This handout follows one small binder, 68 residues long, as its side chains are changed against an enoyl reductase (ER) domain-containing protein from Phytophthora. Every structure and every binding effect here comes from computation; none has been measured in an experiment.

Target sequence: MILSTMASPENPYRVGHDLVGKVVEVGSDIKDYQVGDEVYAMMWFDATGTFVEYLNVDTKRAAPKPSNMSFNEAAGVPLAGQTSWQALFTYGKLQKGQRVQILGGSSATGLFVIQIAKALDAEVVVTCSHRNVELVKSLGADQAIDYTSDKWSDVLAEHSIDLVYDCGTGFFVTIVVIDKPIESPIGATQHQIFNAPCTEYLLELKKLIEAGQVKMVIDSVHPLENLVEVMKICMSRRAKGKIIIEVAKE

Starting binder sequence: SSFPMQIMEQGYQPLVLTREPGVLKLHIRSLKTGEDIELVIPVTELKKIPYPLADIFRVAKEYIRRLQ

The predicted pose of the binder on its target:
């Protein structure tokens, strides 16, 4: 399947790029897609990047784009969303009513993890800086702890946390599953998840997004000529969500 | 290349590393067949504590060569 791609302007330096595009050609054996379909996917290390006009994409790693997202919004989902899904559901086996603590929850990846964990009916505790407490609570965090506060150690000392999620750098995250009952000498199991893109994960994410349970958080949208101003916003670390730079649409 | 990329160059996608007492379990998927394989690496084959990724993937590359 060959897509006409749309480059993501906000993160040109990321490895393992996300893509969104329209189908321009399908192999004769492909029945699930037709020319003109809107698709999102993650390309792994076997691609030169997602800033090319046309890409050949394996249908086992792609899915229809969520109908309620723009191309720019959907381009931010595949890597962060699939990593979060695999960590919470596949390996963390997060159950309704369990408590997950998210470390780095105000990062772009962390804002997804909060919403996905809430969609799985978990109780969500976020550790973040003070200025981000309102943002993470607005996304459904049941408790937000300023990591400079002494109170965060009291939460960690309680064995009420079932799963710890440490937001990673882009191609792996770390989770710690707390044994209940204790089945190991340390009472916990650590997993380091390497993202394995799969159509099935993208379809689950699409369901959550279309149900309104997961959204892309956008801080601001800027034309390309405002790049210097956008750089100041990034360096201030005051952005709440994704900063979008619009490239000419022609 | 990064450690995940080095395994992918051998034809396998890393999925998850699970750390258990005395052993490391690295799950990989064949890029050719889609088969999932678990590499069980005793900590006695590792040179450095607390078993950094560099040392684990060094041993994993040897295990993968034995599969070929």

In the starting model, the binder lays its first strand along the target's strand from Ala188 to Ile193 and the loop that follows. Backbone hydrogen bonds link the binder's Leu15, Leu17 and Arg19 to the target's Phe194, Gln192 and Gln190. The first helix sets Pro4 on the target's Phe194, and Met5 and Met8 on Phe45. The second helix adds Leu53 on Phe172 and Phe57 on Phe194. This design is the first baseline. Each round changes the current baseline, which is replaced only when a round improves on it.

Problem: The round is V16A + P50V. Val16, on the first strand, packs on the target's Tyr91 and His191. Pro50 sits in a loop and has no steady contact with the target. What do a smaller strand residue and a freer loop do together?

Solution: The pair is predicted to be strongly harmful, and the baseline stays. The model no longer places the binder with confidence, so there are no new contacts to read. The old contacts don't show which mutation matters.

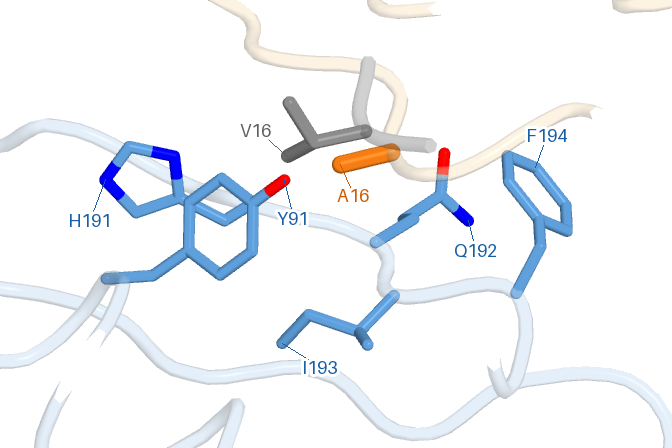
V16A is shown near the target's Tyr91, His191, Gln192, Ile193 and Phe194, with the old side chain in gray, the new one in orange and the target's residues in blue. The close-ups each come from a single predicted structure, whose polar contacts are dashed; the text goes by what most predictions agree on, which may be fewer bonds.

Problem: Now P21K + L53E + D55E. Leu53 packs on the target's Phe172 from the second helix; loop residue Pro21 and helix residue Asp55 touch nothing steadily. Is it wise to swap a greasy contact for charge?

Solution: This round is predicted to boost binding plainly, and it becomes the baseline. Glu53 hydrogen-bonds to the target's Gln192, Lys21 packs on Ile186, and Glu55 still has no steady contact. Elsewhere, Phe3 now packs on Phe194 and Leu15 on Ala196, while Met5 and Phe57 lose their contacts and Leu17 leaves the side of Gln192. A polar partner for Gln192 may help, but the three mutations aren't separated.

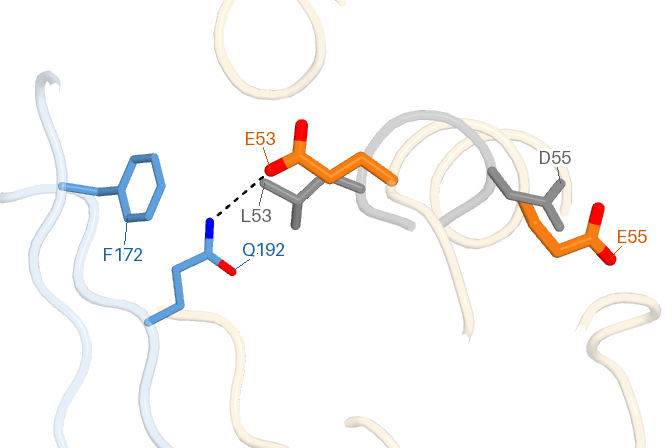
L53E and D55E are shown on the second helix with the target's Phe172 and Gln192.

Problem: F3D + Q13G changes two contact residues. Phe3, on the first helix, packs on the target's Phe194; Gln13, at the start of the strand, packs on Trp44. Can the binder spare both side chains?

Solution: The change is predicted to diminish binding greatly, so the baseline is kept. No dependable pose emerges. Aspartate's charge is probably a poor match for aromatic Phe194, though the loss of Gln13's side chain may contribute as well.

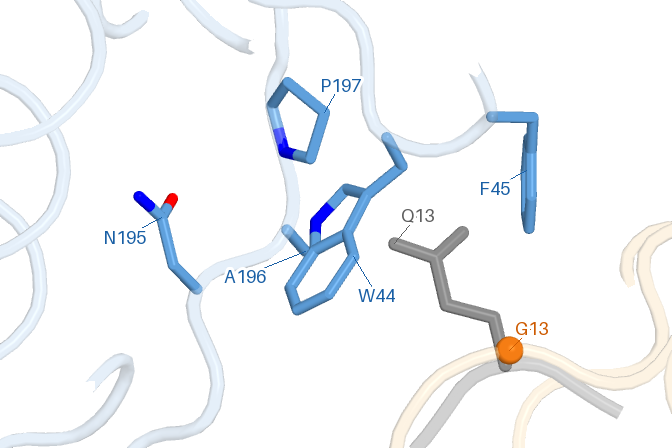
Q13G, laid onto the earlier pose, is shown with the target's Trp44, Phe45, Asn195, Ala196 and Pro197.

Problem: Q13F + V16L + T18H enlarges three strand residues. Gln13 packs on the target's Trp44, Val16 on Tyr91, His191 and Ile193, and Thr18 both packs on and hydrogen-bonds to His191. Does more bulk mean more grip?

Solution: Far from it: the trio is predicted to be severely harmful, and the baseline doesn't move. The model is unsure where the binder goes. The added size may crowd the strand, but no single mutation can be blamed.

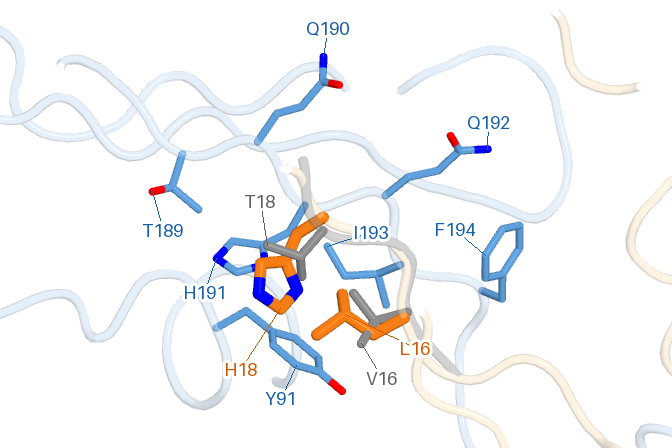
V16L and T18H, laid onto the earlier pose, are shown with the target's Tyr91, Thr189, Gln190, His191, Gln192, Ile193 and Phe194.

Problem: The next round is P14A + R19N + E20L. Pro14 packs on the target's Phe194 and Glu20 on Thr189. Arg19 packs on Gln190 and hydrogen-bonds to it through both backbone and side chain. What if all three become smaller or lose their charge?

Solution: Binding is predicted to diminish sharply, and the baseline stands. The new side chains have no reliable placement. Asparagine is shorter than arginine and uncharged, so it may not replace Arg19's contacts; the other two mutations could matter too.

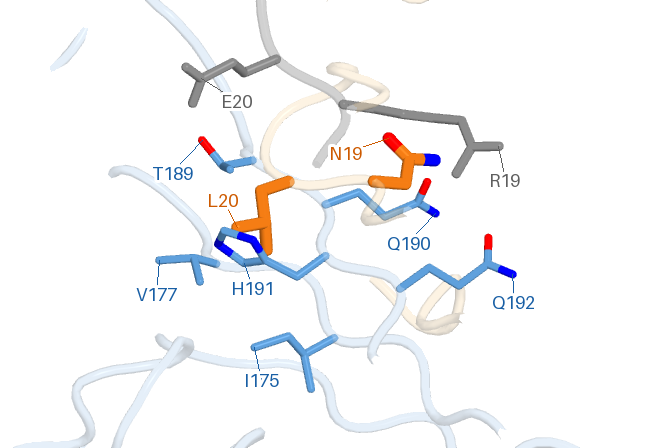
R19N and E20L, laid onto the earlier pose, are shown with the target's Ile175, Val177, Thr189, Gln190, His191 and Gln192.

Problem: P14Y + L17M + E20W tries larger or more flexible side chains. Pro14 and Leu17 both pack on the target's Phe194, Leu17 also pairs its backbone with Gln192, and Glu20 packs on Thr189. Do two new aromatics strengthen the strand?

Solution: They don't, at least in this company. The round is predicted to be very harmful, and the baseline is unchanged. With the binder's position uncertain, the most that can be suggested is that two bulky rings are hard to fit here.

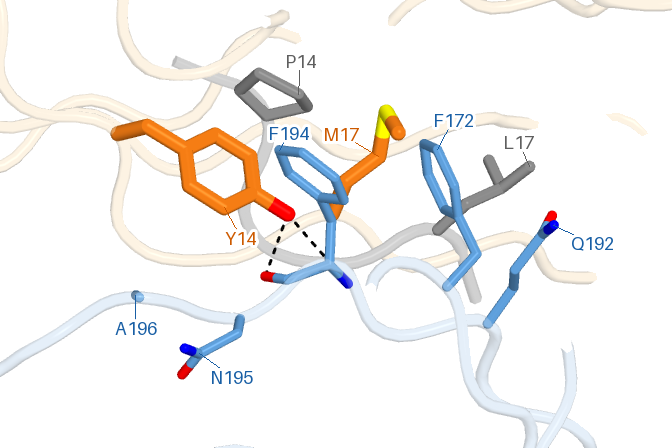
P14Y and L17M are shown with the target's Phe172, Gln192, Phe194, Asn195 and Ala196.

Problem: F3M + M8W + Q13F reshuffles the greasy and aromatic groups. Phe3 packs on the target's Phe194, Met8 on Phe45 and Gln13 on Trp44. Does it matter which residue carries the ring?

Solution: It seems to. The combination is predicted to be deeply harmful and the baseline holds. No trustworthy interface forms, so the contacts can't say which swap does the damage. Hydrophobic character alone is evidently not enough.

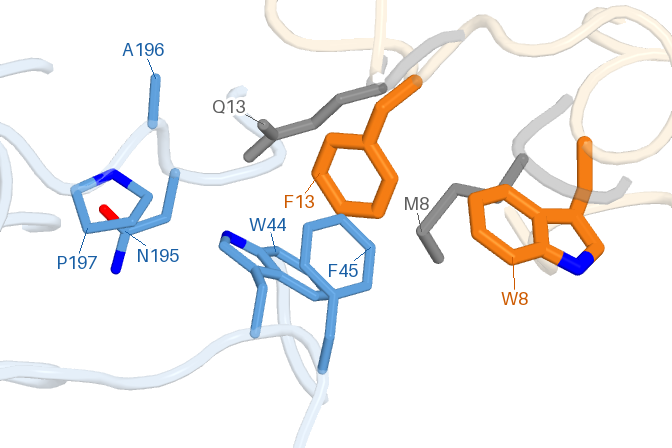
M8W and Q13F, laid onto the earlier pose, are shown with the target's Trp44, Phe45, Asn195, Ala196 and Pro197.

Problem: S1Q + V16A + P52D touches one contact residue. Val16 packs on the target's Tyr91, His191 and Ile193, while Ser1 and Pro52 lie in loops without steady contacts. Is trimming Val16 affordable in this setting?

Solution: Yes, the round is predicted to be plainly helpful, and it becomes the new baseline. Ala16 keeps only Tyr91, Met5 regains Phe45, and Leu15 gives up Ala196. Gln1 and Asp52 still touch nothing steadily. A smaller residue 16 is evidently tolerated here, but the contacts don't reveal where the gain comes from.

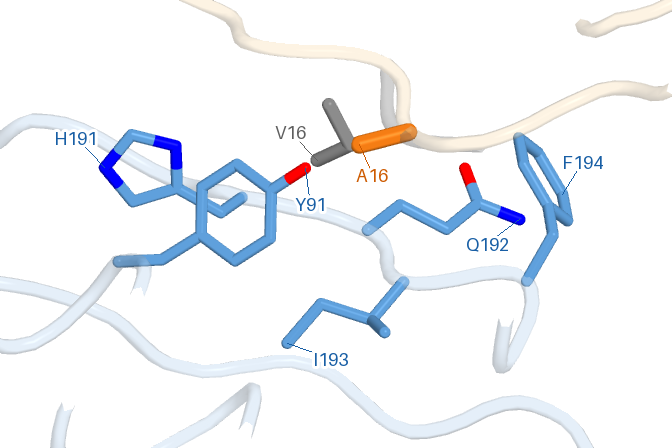
V16A is shown with the target's Tyr91, His191, Gln192, Ile193 and Phe194.

Problem: P14F + A16I + R19E builds on that baseline. Pro14 packs on the target's Phe194 and Ala16 on Tyr91. Arg19 packs on Gln190 and hydrogen-bonds to Gln190 and Gln192. Can the strand take two larger side chains and a reversed charge?

Solution: The prediction is a large loss of binding, so the baseline remains. The model finds no secure placement. Reversing the charge at residue 19 may undo its contacts with the glutamines, but the added bulk is an equally open explanation.

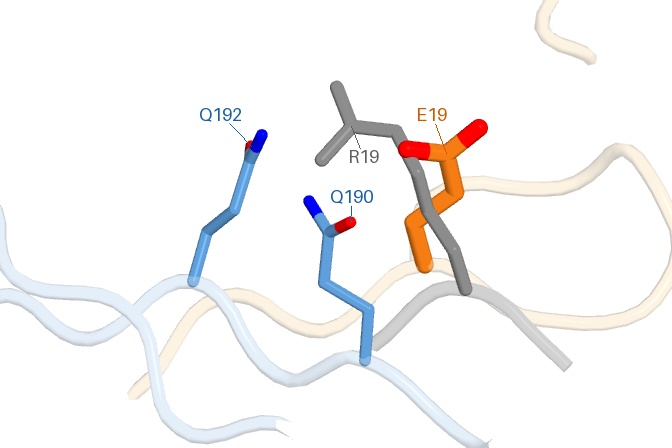
R19E is shown with the target's Gln190 and Gln192.

Problem: L17F + R19P + E20Q alters three neighbors. Leu17 packs on the target's Phe194, Glu20 on Thr189 and Arg19 on Gln190; Leu17 and Arg19 also make backbone hydrogen bonds, to Gln192 and Gln190. How much does the strand depend on them?

Solution: Heavily, as a group: the round is predicted to be extremely harmful, and the baseline is retained. The pose is not credible enough to give contacts. Proline lacks a backbone N-H, so R19P may disturb the strand pairing, though its share is unknown.

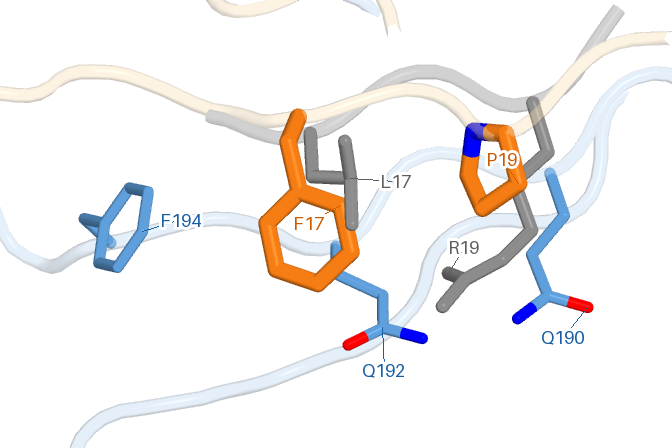
L17F and R19P are shown with the target's Gln190, Gln192 and Phe194.

Problem: F3V + P4Y + R19H moves to the helix and strand together. Phe3 packs on the target's Phe194, Pro4 on Phe172 and Phe194, and Arg19 holds Gln190 and Gln192. Might a tyrosine at residue 4 make up for a smaller residue 3?

Solution: It doesn't; binding is predicted to diminish greatly, and the baseline stays in place. Here the pose is readable. Tyr4 adds Phe45 to its contacts, but Val3 touches nothing steadily, His19 keeps only its backbone bond to Gln190, and Gln13 loses Trp44. The lost side-chain contacts probably outweigh the gain.

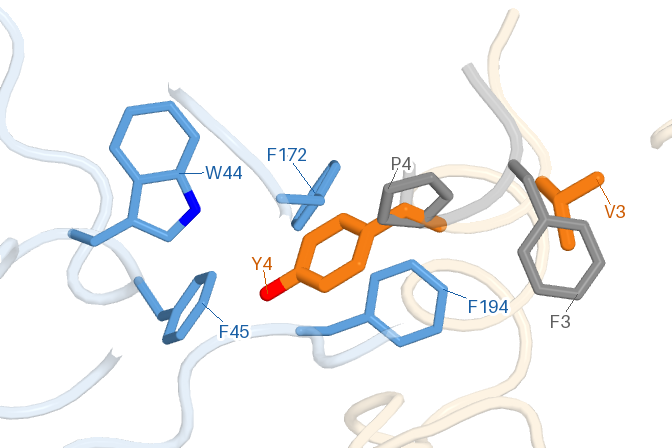
F3V and P4Y are shown with the target's Trp44, Phe45, Phe172 and Phe194.

Problem: F3H + L17V + E20V follows. Phe3 packs on the target's Phe194, as does Leu17, whose backbone bonds to Gln192; Glu20 packs on Thr189. Are shorter strand residues and a more polar ring acceptable?

Solution: The answer is a strongly harmful prediction, with no change of baseline. Val17 keeps both of its contacts and Phe57 gains Phe194, but His3 has no steady contact and Val20 only grazes Thr189. Weaker packing at residues 3 and 20 is a plausible cause.

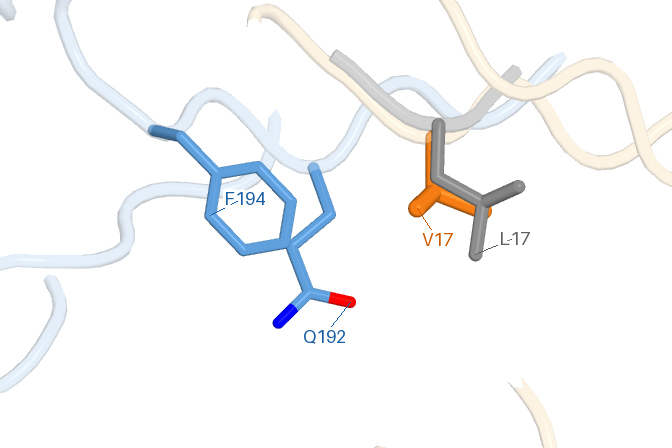
L17V is shown with the target's Gln192 and Phe194.

Problem: T44S + P50G works away from the interface. Thr44 and Pro50 are both loop residues with no steady target contact. Can such changes matter?

Solution: They can. The pair is predicted to be plainly harmful, and the baseline is kept. Neither new residue touches the target steadily, yet Glu53 loses its hydrogen bond to Gln192. Glycine is very flexible, so a looser loop may be involved.

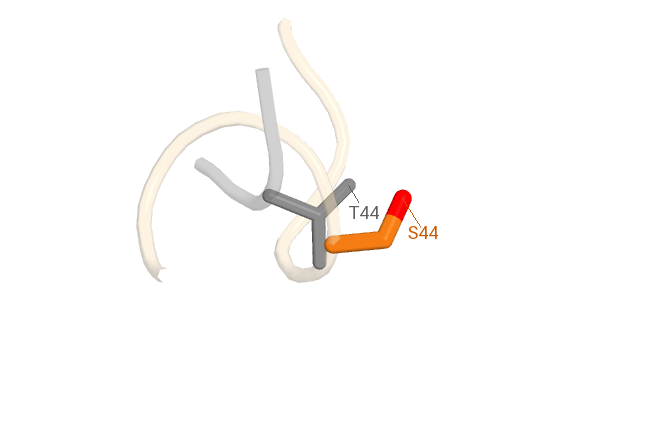
T44S is shown in its loop, with no target residue close enough to draw.

Problem: P4L + L17P moves a proline's shape from helix to strand. Pro4 packs on the target's Phe172 and Phe194; Leu17 packs on Phe194 and bonds through its backbone to Gln192. Does the exchange balance out?

Solution: No, it is predicted to be profoundly harmful, and the baseline survives. The binder has no convincing position. Proline's missing backbone N-H may upset the strand at residue 17, but P4L is not ruled out.

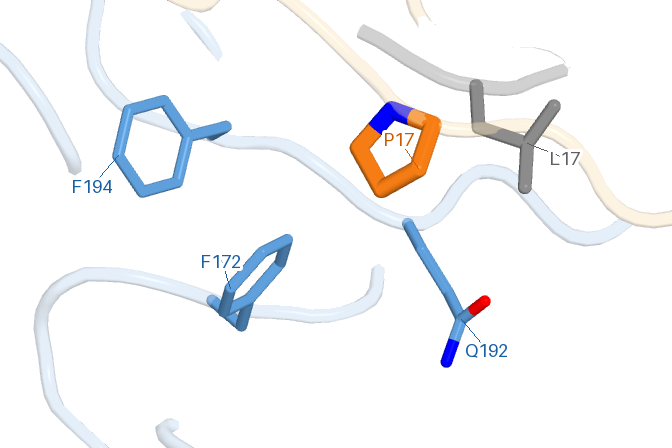
L17P is shown with the target's Phe172, Gln192 and Phe194.

Problem: F3Y + P4L + L17M makes gentler swaps. Phe3, Pro4 and Leu17 all pack on the target's Phe194; Pro4 also meets Phe172, and Leu17's backbone bonds to Gln192. Are close relatives good enough?

Solution: Not quite: the round is predicted to diminish binding plainly, though not drastically, and the baseline stands. Leu4 and Met17 keep their predecessors' contacts and Leu15 gains Ala196, but Tyr3 loses Phe194. The more polar tyrosine may suit that spot less well.

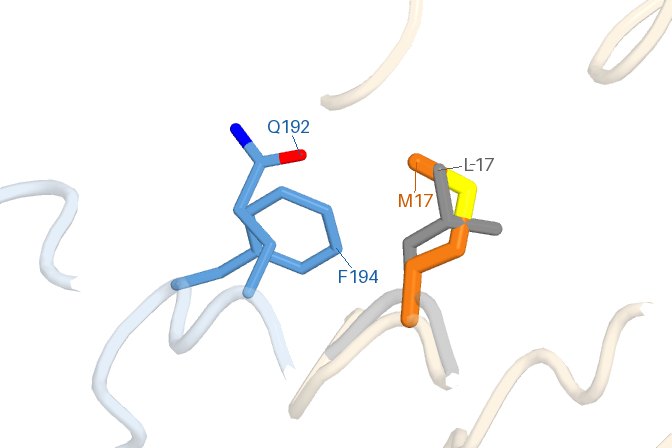
L17M is shown with the target's Gln192 and Phe194.

Problem: I49S + P50V returns to the loop before the second helix. Neither Ile49 nor Pro50 has a steady target contact. Is there anything to gain here?

Solution: There is: the pair is predicted to be plainly helpful and becomes the baseline. Ser49 and Val50 still make no steady contact, and Gln13 even loses its packing on Trp44. The contacts therefore don't explain the improvement.

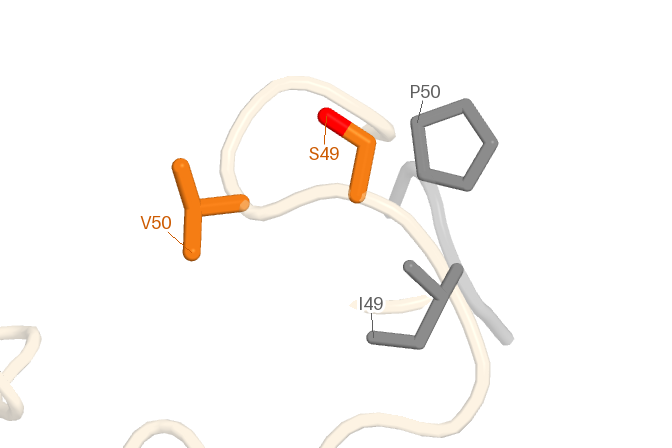
I49S and P50V are shown with the old binder laid onto the new pose and no target residue close enough to draw.

Problem: Q13A + R19Q trims two strand residues. Gln13 now only brushes the target's Arg61, Asn195, Ala196 and Pro197, whereas Arg19 packs on Gln190 and hydrogen-bonds to Gln190 and Gln192. Is a neutral glutamine enough at residue 19?

Solution: The prediction is a drastic loss of binding, and the baseline is unchanged. No sound pose supports new contacts. Losing arginine's charge and length may weaken the hold on the glutamines, with Q13A a possible partner in the loss.

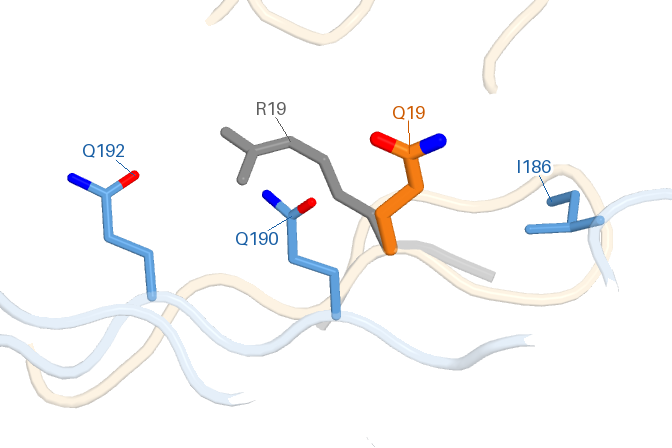
R19Q is shown with the target's Ile186, Gln190 and Gln192.

The best design overall is the baseline set by I49S + P50V. It also carries P21K, L53E, D55E, S1Q, V16A and P52D, and is predicted to be far better than the start.

Final binder sequence: QSFPMQIMEQGYQPLALTREKGVLKLHIRSLKTGEDIELVIPVTELKKSVYDEAEIFRVAKEYIRRLQ

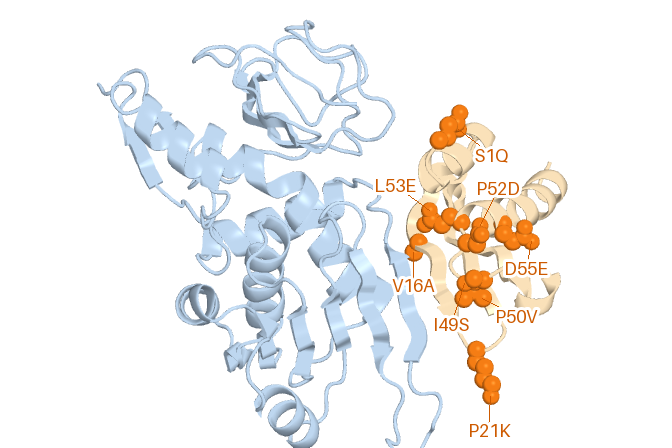
The whole final complex is shown with the target in pale blue, the binder in pale orange and the side chains that differ from the start as orange spheres.

What does this target want? The predictions favor a strand that pairs with Gln190, Gln192 and Phe194 through the backbones of Arg19, Leu17 and Leu15. Keep Arg19: asparagine, glutamate, proline, histidine and glutamine all appear in harmful rounds, though always with other mutations. Keep Thr18 for His191 and Glu20 for Thr189, with the same caution.

Around Phe194 and Phe45, the predictions favor the hydrophobic set of Phe3, Pro4, Met5, Met8, Pro14 and Leu17. Every replacement tried at Phe3 falls in a harmful round, and wherever the pose is readable, its contact with Phe194 is gone. Leucine at residue 4 and valine or methionine at residue 17 can keep the contacts, yet their rounds still fail, so contacts alone don't guarantee a gain. At residue 16, small alanine belongs to the best design, while leucine and isoleucine appear only in harmful rounds.

At the edges, a polar Glu53 suits Gln192, and Lys21 can lie against Ile186. Gln13 is best left alone, although its contacts are weak in the final model. Avoid crowding the strand with bulk, putting proline at residues 17 or 19, or assuming that loops far from the target are neutral: P50G sits in a harmful round, and P50V appears in both a harmful and a helpful one. Since mutations were always tried in groups, each of these is a lead to test singly, not a settled rule.